The target is a serine-pyruvate aminotransferase from Bifidobacterium, and the sequence used here may be just one domain of it. The site takes in the N-terminal residues, an arginine-bearing helix, a small hydrophobic turn between strands, and a neighboring acidic patch.

Target sequence: MAVIRETDIIAGMDAYDTWCDAARKLIGTEPPTRIAPTLPRPTMALAVRYSLHMLETKAPGPGVEVRVAPWGAVKILDGPASDPHNLTPPDVIELDPDVWLRVASGVTTWSEEREAGHISAVGERDDLSAILPLG

The starting binder is an antibody Fv: VH: EVKLLESGPGLVQPSQTLSLTCTVSGFSLTKYVVSWVRQPPGKGLEWIAAIYQGGKKYYNSALKSRLSINRDTSKSQVFLKMNSLQTEDTAIYFCTREGYISPFDYWGPGTMVTVSS VL: DIQMTQSPPSLSASLGDKVTITCQASQDVYMDLAWYQQKPGKAPRQLIRYIDELDLGTPSRFSGSGSGRDFSFSISNVASEDIASYYCLQSFYNYTFGAGTKLEIK

Predicted structure:
């Protein structure tokens, strides 16, 4: 299943822009890795799903599963497929929604969030800094 | 193996405060959402509250003024408090997990709470 | 607040029948519509997520459909193990369950 339906993409883009605007108003008022604007749950869901869609579009492939509970996951990057049903161990990255939105938007860098302990990664492909931010 | 287990007082009196504990295993509270859902005898399901992996909290708007959800991530425990109990709060209380692609994918067996004089 | 109107409240079916349960949301719930089965004395079990995606272990005779505000759940070839209550859930505006449908086999 697609992480966001085609008919929801405009709403997703609007929600992502809303998150970005709210987060940028908090820059300078709190530590960057703690920025988490208070937004309605639907706005968060759409923003996460749209930004994961941007990620899979920018870096398509079966190699790494990026999970942002509870709103979605995508597979990205070239290489052997992550497949829990066979001998190949999965490459998995797990992020909290606001952590993901911060690195996607460039509010923080990948290395800042990793240093803060906000990124859980299993496997060799555990650094997305070369493909972030998304815009 | 993912498991959730509720524990609570069983019988409480009206106007008292309900305290429930959900103990989880097989996953980290810092990675997954946990919710409380209740079901009065012979009635349907009602979501109560959720605590997200980053600590954000969401409440059923009709109950919000009486609710508090908290956790201890090091003990793998989620706590629910509900003040000013009424007989209408008599229900089975479930804790449940939200997966990254699936709402409420694992459930505890529930704990019965009876609010009676 | 979002309302979920589930119909019918009860159904009686013969083995092998097809049955259909509907849910209507008061607002667009996007893709965030799931279906749960609850057998007496048990916790609910997810059957379908994202409108029409069967959970692992859900028999293929279960199906979901719909969009926006209007959703359907069907069981083809009803079996005795399908005796249960069924609930829709929207999870876009927090969480709202439908009132439930009790399925009995006659």
């Amino acid at each position: 299943m697609a992480v966001i339906r085609e008919t929801d993409i405009i709403a997703g883009m609007d929600a992502y822009d809303t998150w970005c605007d709210a987060a940028r108003k908090l820059i300078g008022t709190e530590p960057p890795t703690r920025i988490a604007p208070t937004l309605p749950r639907p706005t968060m869901a759409l923003a996460v799903r749209y930004s994961l869609h941007m990620l899979e579009t920018k870096a398509p492939g079966p190699g790494v599963e990026v999970r942002v509970a509870p709103w979605g996951a995508v597979k990205i990057l070239d290489g052997p497929a992550s497949d829990p049903h066979n001998l190949t161990p999965p490459d998995v990255i797990e992020l909290d929604p606001d952590v993901w939105l911060r690195v996607a938007s460039g509010v923080t860098t990948w290395s800042e969030e990793r240093e803060a302990g906000h990124i859980s990664a299993v496997g060799e492909r555990d650094d997305l800094s070369a493909i972030l931010p998304l815009g | 193996e993912v498991k959730l287990l509720e524990s609570g007082p069983g019988l409480v009196q009206p106007s008292q405060t309900l305290s429930l504990t959900c103990t989880v295993s097989g996953f980290s509270l810092t990675k997954y959402v946990v919710s409380w859902v209740r079901q009065p005898p012979g009635k349907g399901l009602e979501w109560i509250a959720a605590i997200y992996q980053g600590g954000k909290k969401y409440y059923n708007s009709a109950l919000k003024s009486r609710l508090s959800i908290n956790r201890d991530t090091s003990k793998s425990q989620v706590f629910l408090k509900m003040n000013s109990l009424q007989t209408e709060d008599t229900a089975i209380y479930f804790c449940t997990r939200e997966g990254y692609i699936s709402p409420f994918d694992y459930w505890g067996p529930g704990t019965m709470v009876t609010v009676s004089s | 607040d979002i309302q979920m109107t589930q119909s019918p409240p009860s159904l009686s079916a013969s083995l092998g029948d097809k049955v259909t349960i509907t849910c209507q949301a008061s607002q667009d719930v996007y893709m965030d519509l799931a279906w749960y089965q609850q057998k007496p004395g048990k916790a609910p079990r997810q059957l379908i997520r994202y409108i029409d995606e069967l959970d692992l272990g859900t028999p293929s005779r279960f199906s979901g459909s719909g969009s926006g505000r209007d959703f359907s759940f069907s069981i083809s070839n009803v079996a005795s193990e399908d005796i249960a209550s069924y609930y829709c859930l929207q999870s876009f505006y927090n969480y709202t369950f439908g009132a439930g449908t009790k399925l009995e086999i006659k």

Binder residues carry H: for heavy or L: for light, while target residues have no prefix. Numbering is sequential along each chain. The structures are modelled, and every effect on binding comes from how a prediction rates the interface, with nothing measured. Each design is compared with the incumbent, the best one up to that point.

At the start, the heavy chain covers the turn around P70 and reaches toward D96 and D98, while the light chain covers the N-terminus, P42, L46 and R49. Both chains meet at R41.

## Design 1: CDR-H3 and CDR-L3

The swaps are H:G99->Y + H:Y100->K + L:F92->E. H:G99 grazes P70, and L:F92 rests against P42 and L46. H:Y100 lies across R67, A69 and A73, hydrogen bonds to R67, and pairs its backbone with that of G72.

This design is strongly disfavored by the calculation. H:K100 forms a salt bridge with E94 and still touches A69, L:E92 pairs with R49, and H:Y99 finds no lasting partner. The binder shifts, pulling H:V33 and H:Y52 off P70. The new charge pairs apparently cannot make up for the disturbed fit around the turn, though no single swap can be blamed.

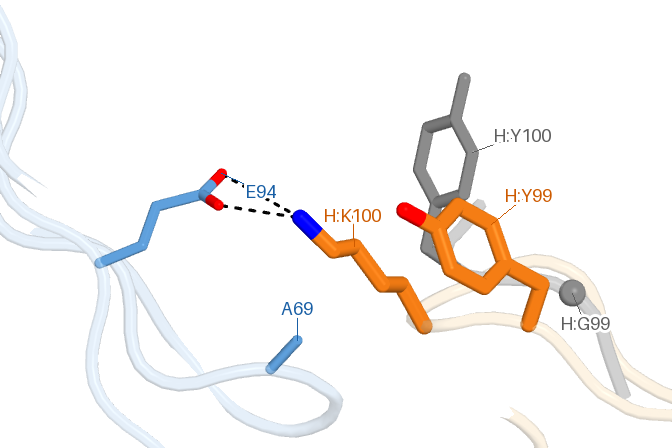
H:Y100->K and H:G99->Y near A69 and E94, with the old binder laid onto the new pose, old side chains gray, new ones orange and target residues blue. In every panel, a dashed line is a polar contact in that particular model; only those that persist from model to model count as bonds in the text.

## Design 2: CDR-L3

L:F92->S is tried alone, replacing the ring that sits against P42 and L46.

The calculation is essentially indifferent, so the starting design stays. The serine only brushes R41 and P42. Elsewhere, L:I51 reaches R5 and H:Q53 leaves D96. The phenylalanine seems dispensable despite its hydrophobic contacts.

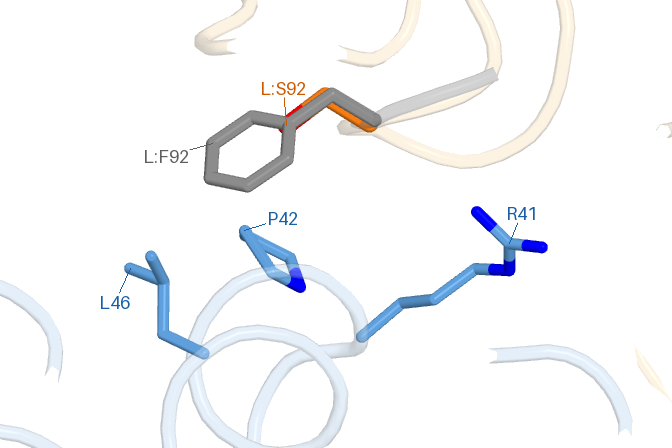
L:F92->S beside R41, P42 and L46.

## Design 3: Three aromatic positions

Next is H:Y32->R + H:Y100->H + L:F92->Y. H:Y32 lightly touches E94, H:Y100 spans R67, A69 and A73, and L:F92 covers P42 and L46.

The calculation disfavors the set by a wide margin. L:Y92 keeps the phenylalanine's contacts, while H:R32 makes none that persist. H:H100 still hydrogen bonds to R67 but loses the alanines and the backbone bond to G72. That smaller footprint is a plausible cause, although the other swaps may contribute.

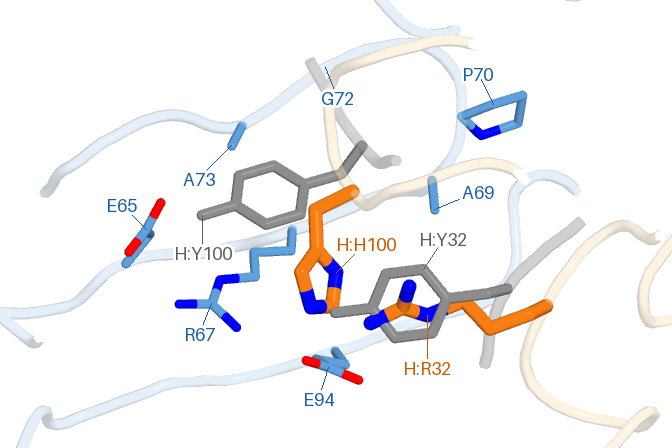
H:Y100->H and H:Y32->R with R67, A69, G72, A73 and E94.

## Design 4: CDR-H2, CDR-H3 and CDR-L3

This one combines H:G54->N + H:P103->A + L:F92->S. H:G54 skims D96, H:P103 has no regular contact with the target, and L:F92 leans on P42 and L46.

The combination is favored by the calculation and becomes the incumbent, carrying all three swaps forward. H:N54 still only skims D96, H:A103 stays clear of the target, and the other changes repeat those of design 2. Since L:F92->S was neutral alone, the gain probably involves one or both heavy-chain swaps, perhaps through loop shape. The contacts do not explain it.

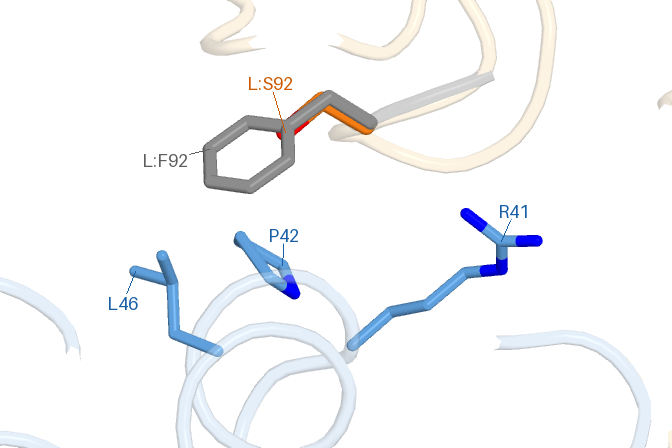
L:F92->S with R41, P42 and L46.

## Design 5: CDR-H2 and CDR-L2

The pair is H:Q53->L + L:E53->Y. H:Q53 touches A69 and hydrogen bonds to its backbone, while L:E53 lies against M1.

The calculation sees little difference, and neither swap is kept. Leucine retains the A69 contact without the hydrogen bond, and tyrosine stays against M1. Backbone bonds appear from H:S102 to P70 and from L:G66 to R5, while the salt bridge between H:K56 and D98 goes. Either these positions are tolerant or the changes cancel.

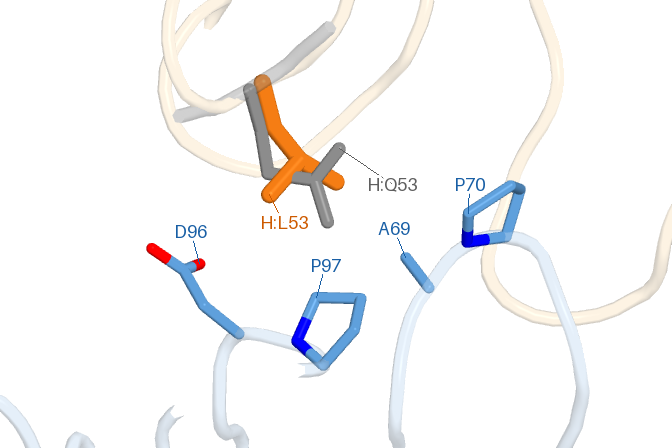
H:Q53->L near A69, P70, D96 and P97.

## Design 6: CDR-H3

H:S102->G removes a side chain that has no consistent target partner.

Predicted binding is about level, and the incumbent stays. Glycine makes only glancing contact with P70, which suggests the serine hydroxyl adds little here.

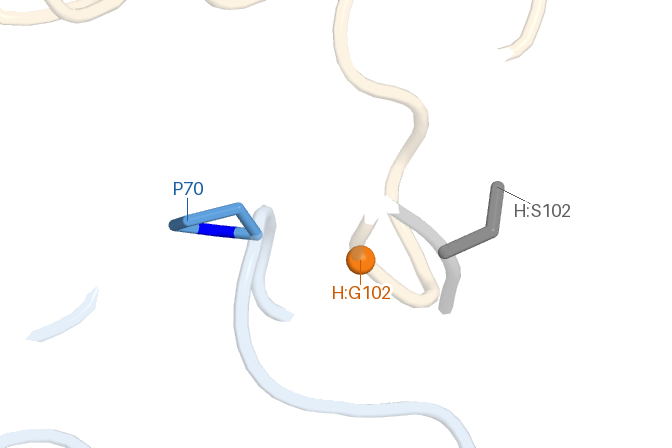
H:S102->G next to P70.

## Design 7: CDR-H3 and the light chain

The swaps are H:Y100->L + L:R49->H + L:S92->D. H:Y100 covers R67, A69 and A73 and bonds to the G72 backbone. The framework residue L:R49 just reaches M1, and L:S92 brushes R41 and P42.

This variant is heavily disfavored by the calculation. The model cannot place it reliably, so there are no new contacts to interpret. Losing the tyrosine is a reasonable suspect, given how much it touches, but its effect is not isolated.

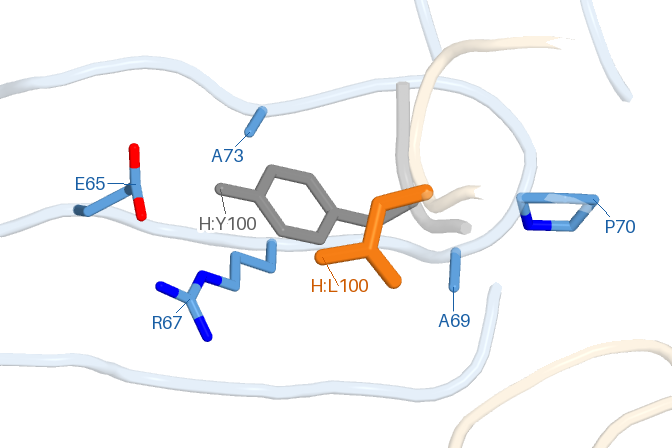
H:Y100->L, laid onto the incumbent's pose, with R67, A69, P70 and A73.

## Design 8: CDR-L1

L:M31->I changes a residue nestled against V3, R5 and R49.

The calculation disfavors the swap. Isoleucine keeps R5 and R49 but misses V3. Nearby, L:Y30 loses D8 and L:I51 loses R5, and heavy-chain contacts around E94 rearrange. Methionine's long, flexible, nonpolar side chain probably fits between the arginines better than a shorter, branched one.

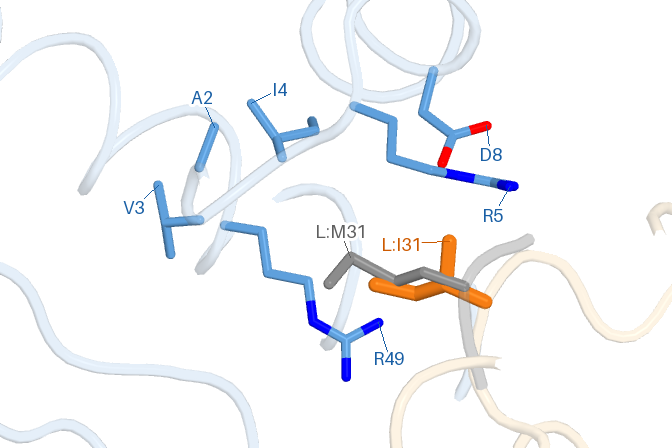
L:M31->I among V3, R5, D8 and R49.

## Design 9: CDR-H3

H:Y100->E is tested alone. The tyrosine lies over R67, A69 and A73, with its backbone bonded to G72.

Glutamate is disfavored by the calculation. It forms a salt bridge with R67 and keeps the G72 bond, but gives up both alanines. H:Y52 also leaves P70, and H:K56 loses D98. A matching charge appears to be worth less here than a broad ring, which can cover both the arginine and the small nonpolar residues beside it.

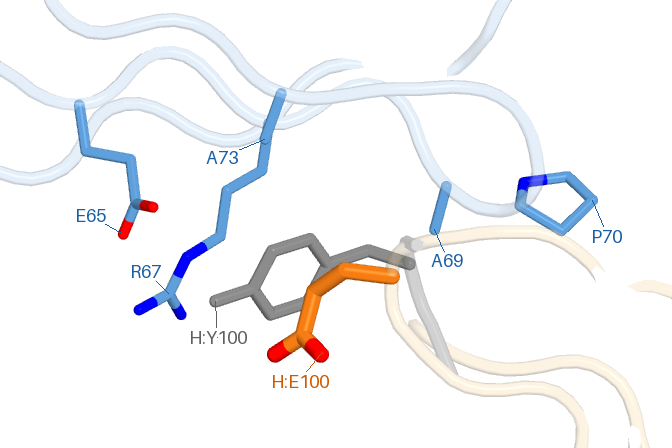
H:Y100->E with R67, A69, P70 and A73.

## Design 10: CDR-H1

H:T30->R puts a long, positive side chain where threonine makes no lasting contact.

The swap is neither favored nor disfavored to any real degree and is not kept. Arginine grazes D96 without forming a salt bridge. Merely placing a positive charge near the acidic patch seems insufficient.

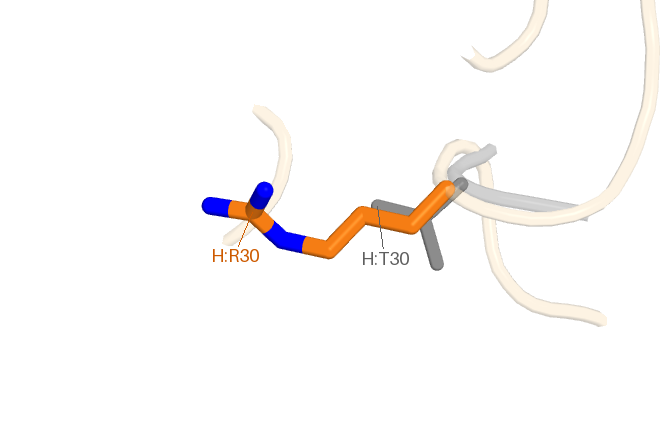
H:T30->R, with no target residue close enough to be drawn.

## Design 11: CDR-H2

The swap is H:Y58->T. This tyrosine touched R41 in the starting design but has no stable contact in the incumbent.

The calculation favors threonine, and this design takes over as incumbent. H:T58 does not engage the target either. Elsewhere, H:Y32 settles against A69 and hydrogen bonds to E94, and the H:S102 backbone bonds to P70. H:Y52 leaves P70, and the salt bridges from H:K31 to E94 and H:K56 to D98 disappear. The effect looks indirect, and since similar shifts occur in disfavored designs, they do not establish its cause.

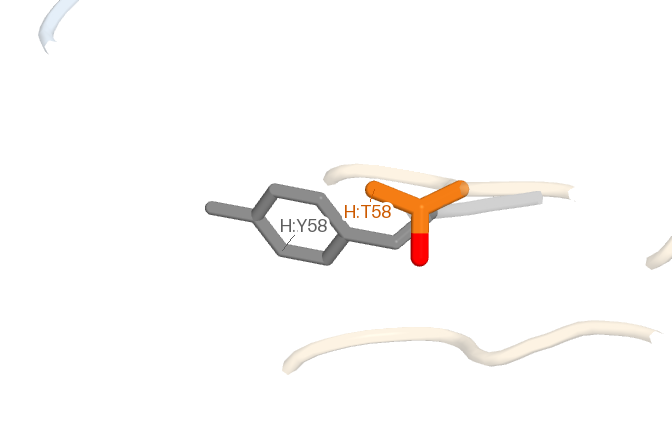
H:Y58->T, with no target residue near enough to show.

## Design 12: CDR-L1 and CDR-L3

Here the swaps are L:M31->Q + L:S92->D. L:M31 lies against R5 and R49, and L:S92 lightly touches R41 and P42.

The pair is disfavored by the calculation. Glutamine keeps both arginine contacts and adds hydrogen bonds to the backbones of V3 and R5, while L:Y50 loses its backbone bond to R5. Aspartate sits against P42 without forming a salt bridge. The result fits a preference for methionine at L:31, as in design 8, but the aspartate could also be responsible.

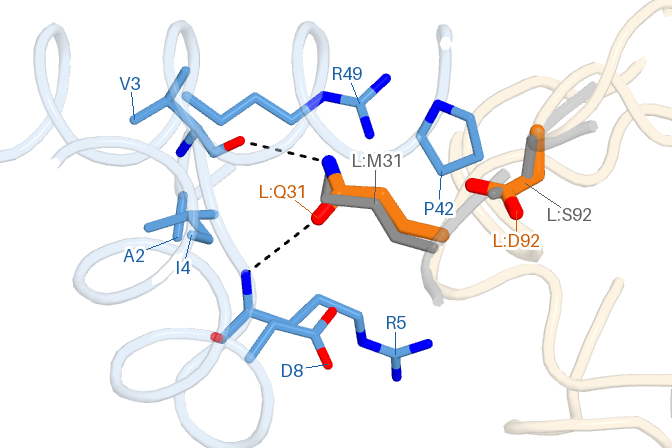
L:M31->Q and L:S92->D with V3, R5, P42 and R49.

## Design 13: CDR-H3 and CDR-L3

This design makes H:I101->F + H:S102->R + L:S92->K. H:I101 grazes P70, H:S102 shares a backbone hydrogen bond with it, and L:S92 brushes R41 and P42.

The calculation strongly disfavors the result and yields no trustworthy binding arrangement. All three side chains grow, and two bring positive charge toward R41 and R49. Crowding and repulsion are both plausible, but cannot be separated.

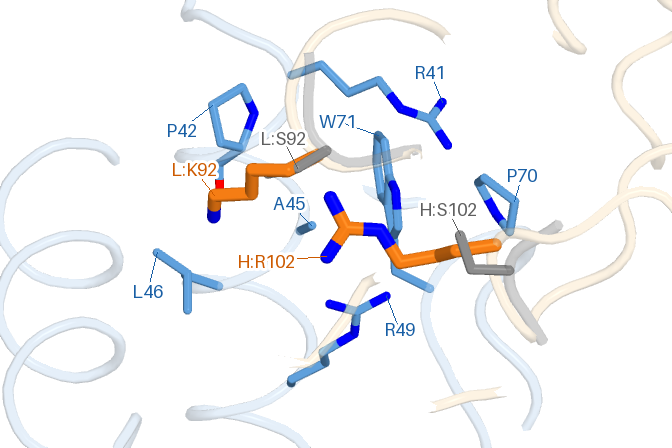
H:S102->R and L:S92->K, laid onto the incumbent's pose, near R41, P42, R49, P70 and W71.

## Design 14: CDR-H1

H:V33->T replaces a methyl group with a hydroxyl in a side chain that rests on P70.

Threonine is disfavored by the calculation. The P70 contact fades, H:Y52 leaves W71, and H:Y32 loses its hydrogen bond to E94. Because valine and threonine are nearly the same shape, polarity is the likely problem: a proline ring offers the hydroxyl no partner.

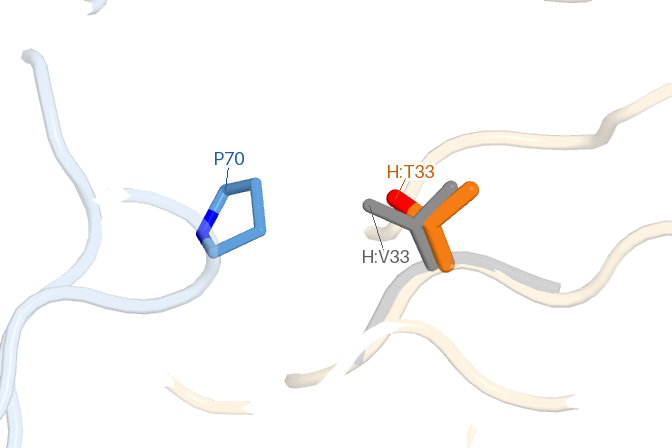
H:V33->T beside P70.

## Design 15: CDR-L1 and CDR-L2

The swaps are L:Y30->W + L:I51->V. L:Y30 lies against D8 and L46, and L:I51 touches R5.

The calculation disfavors this pair. Tryptophan contacts A11 instead of the tyrosine's partners, valine falls short of R5, and L:Y50 loses its backbone bond to R5. The larger ring may fit poorly beside D8, though the shortened L:51 could share the cost.

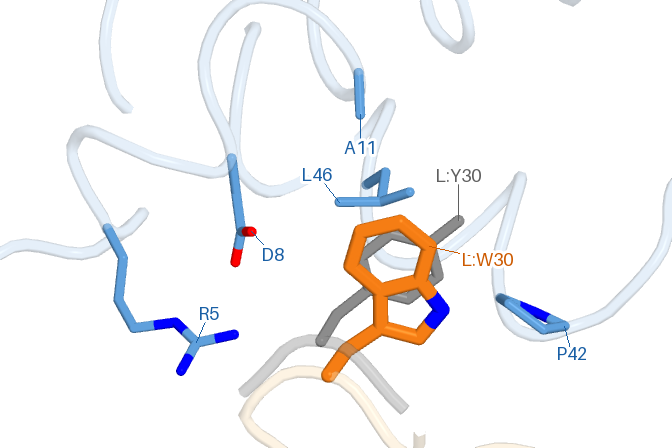
L:Y30->W with R5, D8, A11 and L46.

## Design 16: CDR-L1 and CDR-L2

The swaps are L:Y30->S + L:Y50->H. L:Y30 rests on D8 and L46, while L:Y50 touches M1 and hydrogen bonds through its backbone to R5.

This pair is favored by the calculation, and both swaps are kept. Serine hydrogen bonds to R5 and D8, and histidine only brushes R49. L:I51 and L:D52 let go of R5, while H:K31 gains contact with E94, L95 and the backbone of target H118. A small hydroxyl side chain plausibly suits the charged R5 and D8 better than a ring does, but neither swap was tested alone.

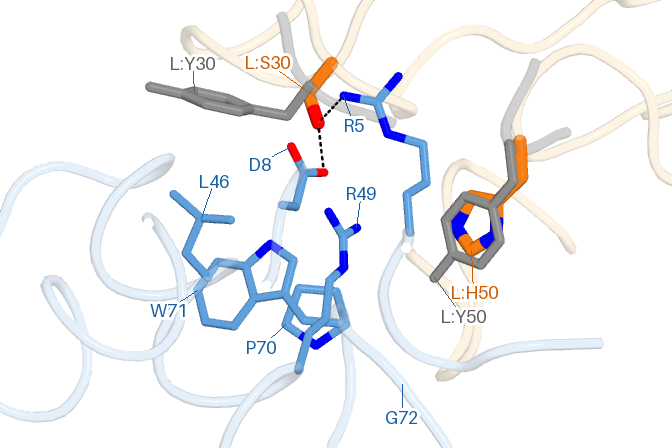
L:Y30->S and L:Y50->H with R5, D8, L46 and R49.

## The resulting binder

Design 16 is the best overall. It is strongly favored over the start by the calculation, and its interface is predicted with confidence. It carries H:G54->N + H:Y58->T + H:P103->A + L:Y30->S + L:Y50->H + L:F92->S.

Final sequence: VH: EVKLLESGPGLVQPSQTLSLTCTVSGFSLTKYVVSWVRQPPGKGLEWIAAIYQNGKKTYNSALKSRLSINRDTSKSQVFLKMNSLQTEDTAIYFCTREGYISAFDYWGPGTMVTVSS VL: DIQMTQSPPSLSASLGDKVTITCQASQDVSMDLAWYQQKPGKAPRQLIRHIDELDLGTPSRFSGSGSGRDFSFSISNVASEDIASYYCLQSSYNYTFGAGTKLEIK

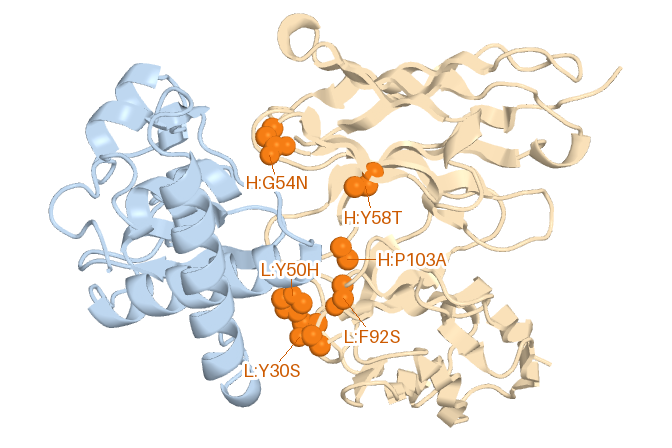
The whole final complex, with the target pale blue, the binder pale orange and side chains that differ from the start shown as orange spheres.

## What this target wants

The predictions favor nonpolar cover over the turn: tyrosine at H:100 across R67, A69 and A73, and valine at H:33 against P70. They also favor flexible methionine at L:31 between R5 and R49. Single swaps support all three choices.

The modelled interface also holds R41 with a salt bridge from H:E98 and hydrogen bonds from H:Y52, L:Y95 and the L:S91 backbone, while L:D32 pairs with R49. These positions were never varied, so their importance is inferred from structure. At the acidic patch, H:Y32 hydrogen bonds to E94 and H:N54 to D98.

Elsewhere, the predictions lean toward smaller side chains: threonine at H:58, serine at L:30 together with histidine at L:50, and serine as an acceptable choice at L:92. They argue against trading the H:100 ring for a charge, putting a polar group at H:33, or branching L:31, and more tentatively against adding bulky positive residues near R41 and R49. An extra salt bridge or hydrogen bond does not by itself improve predicted binding.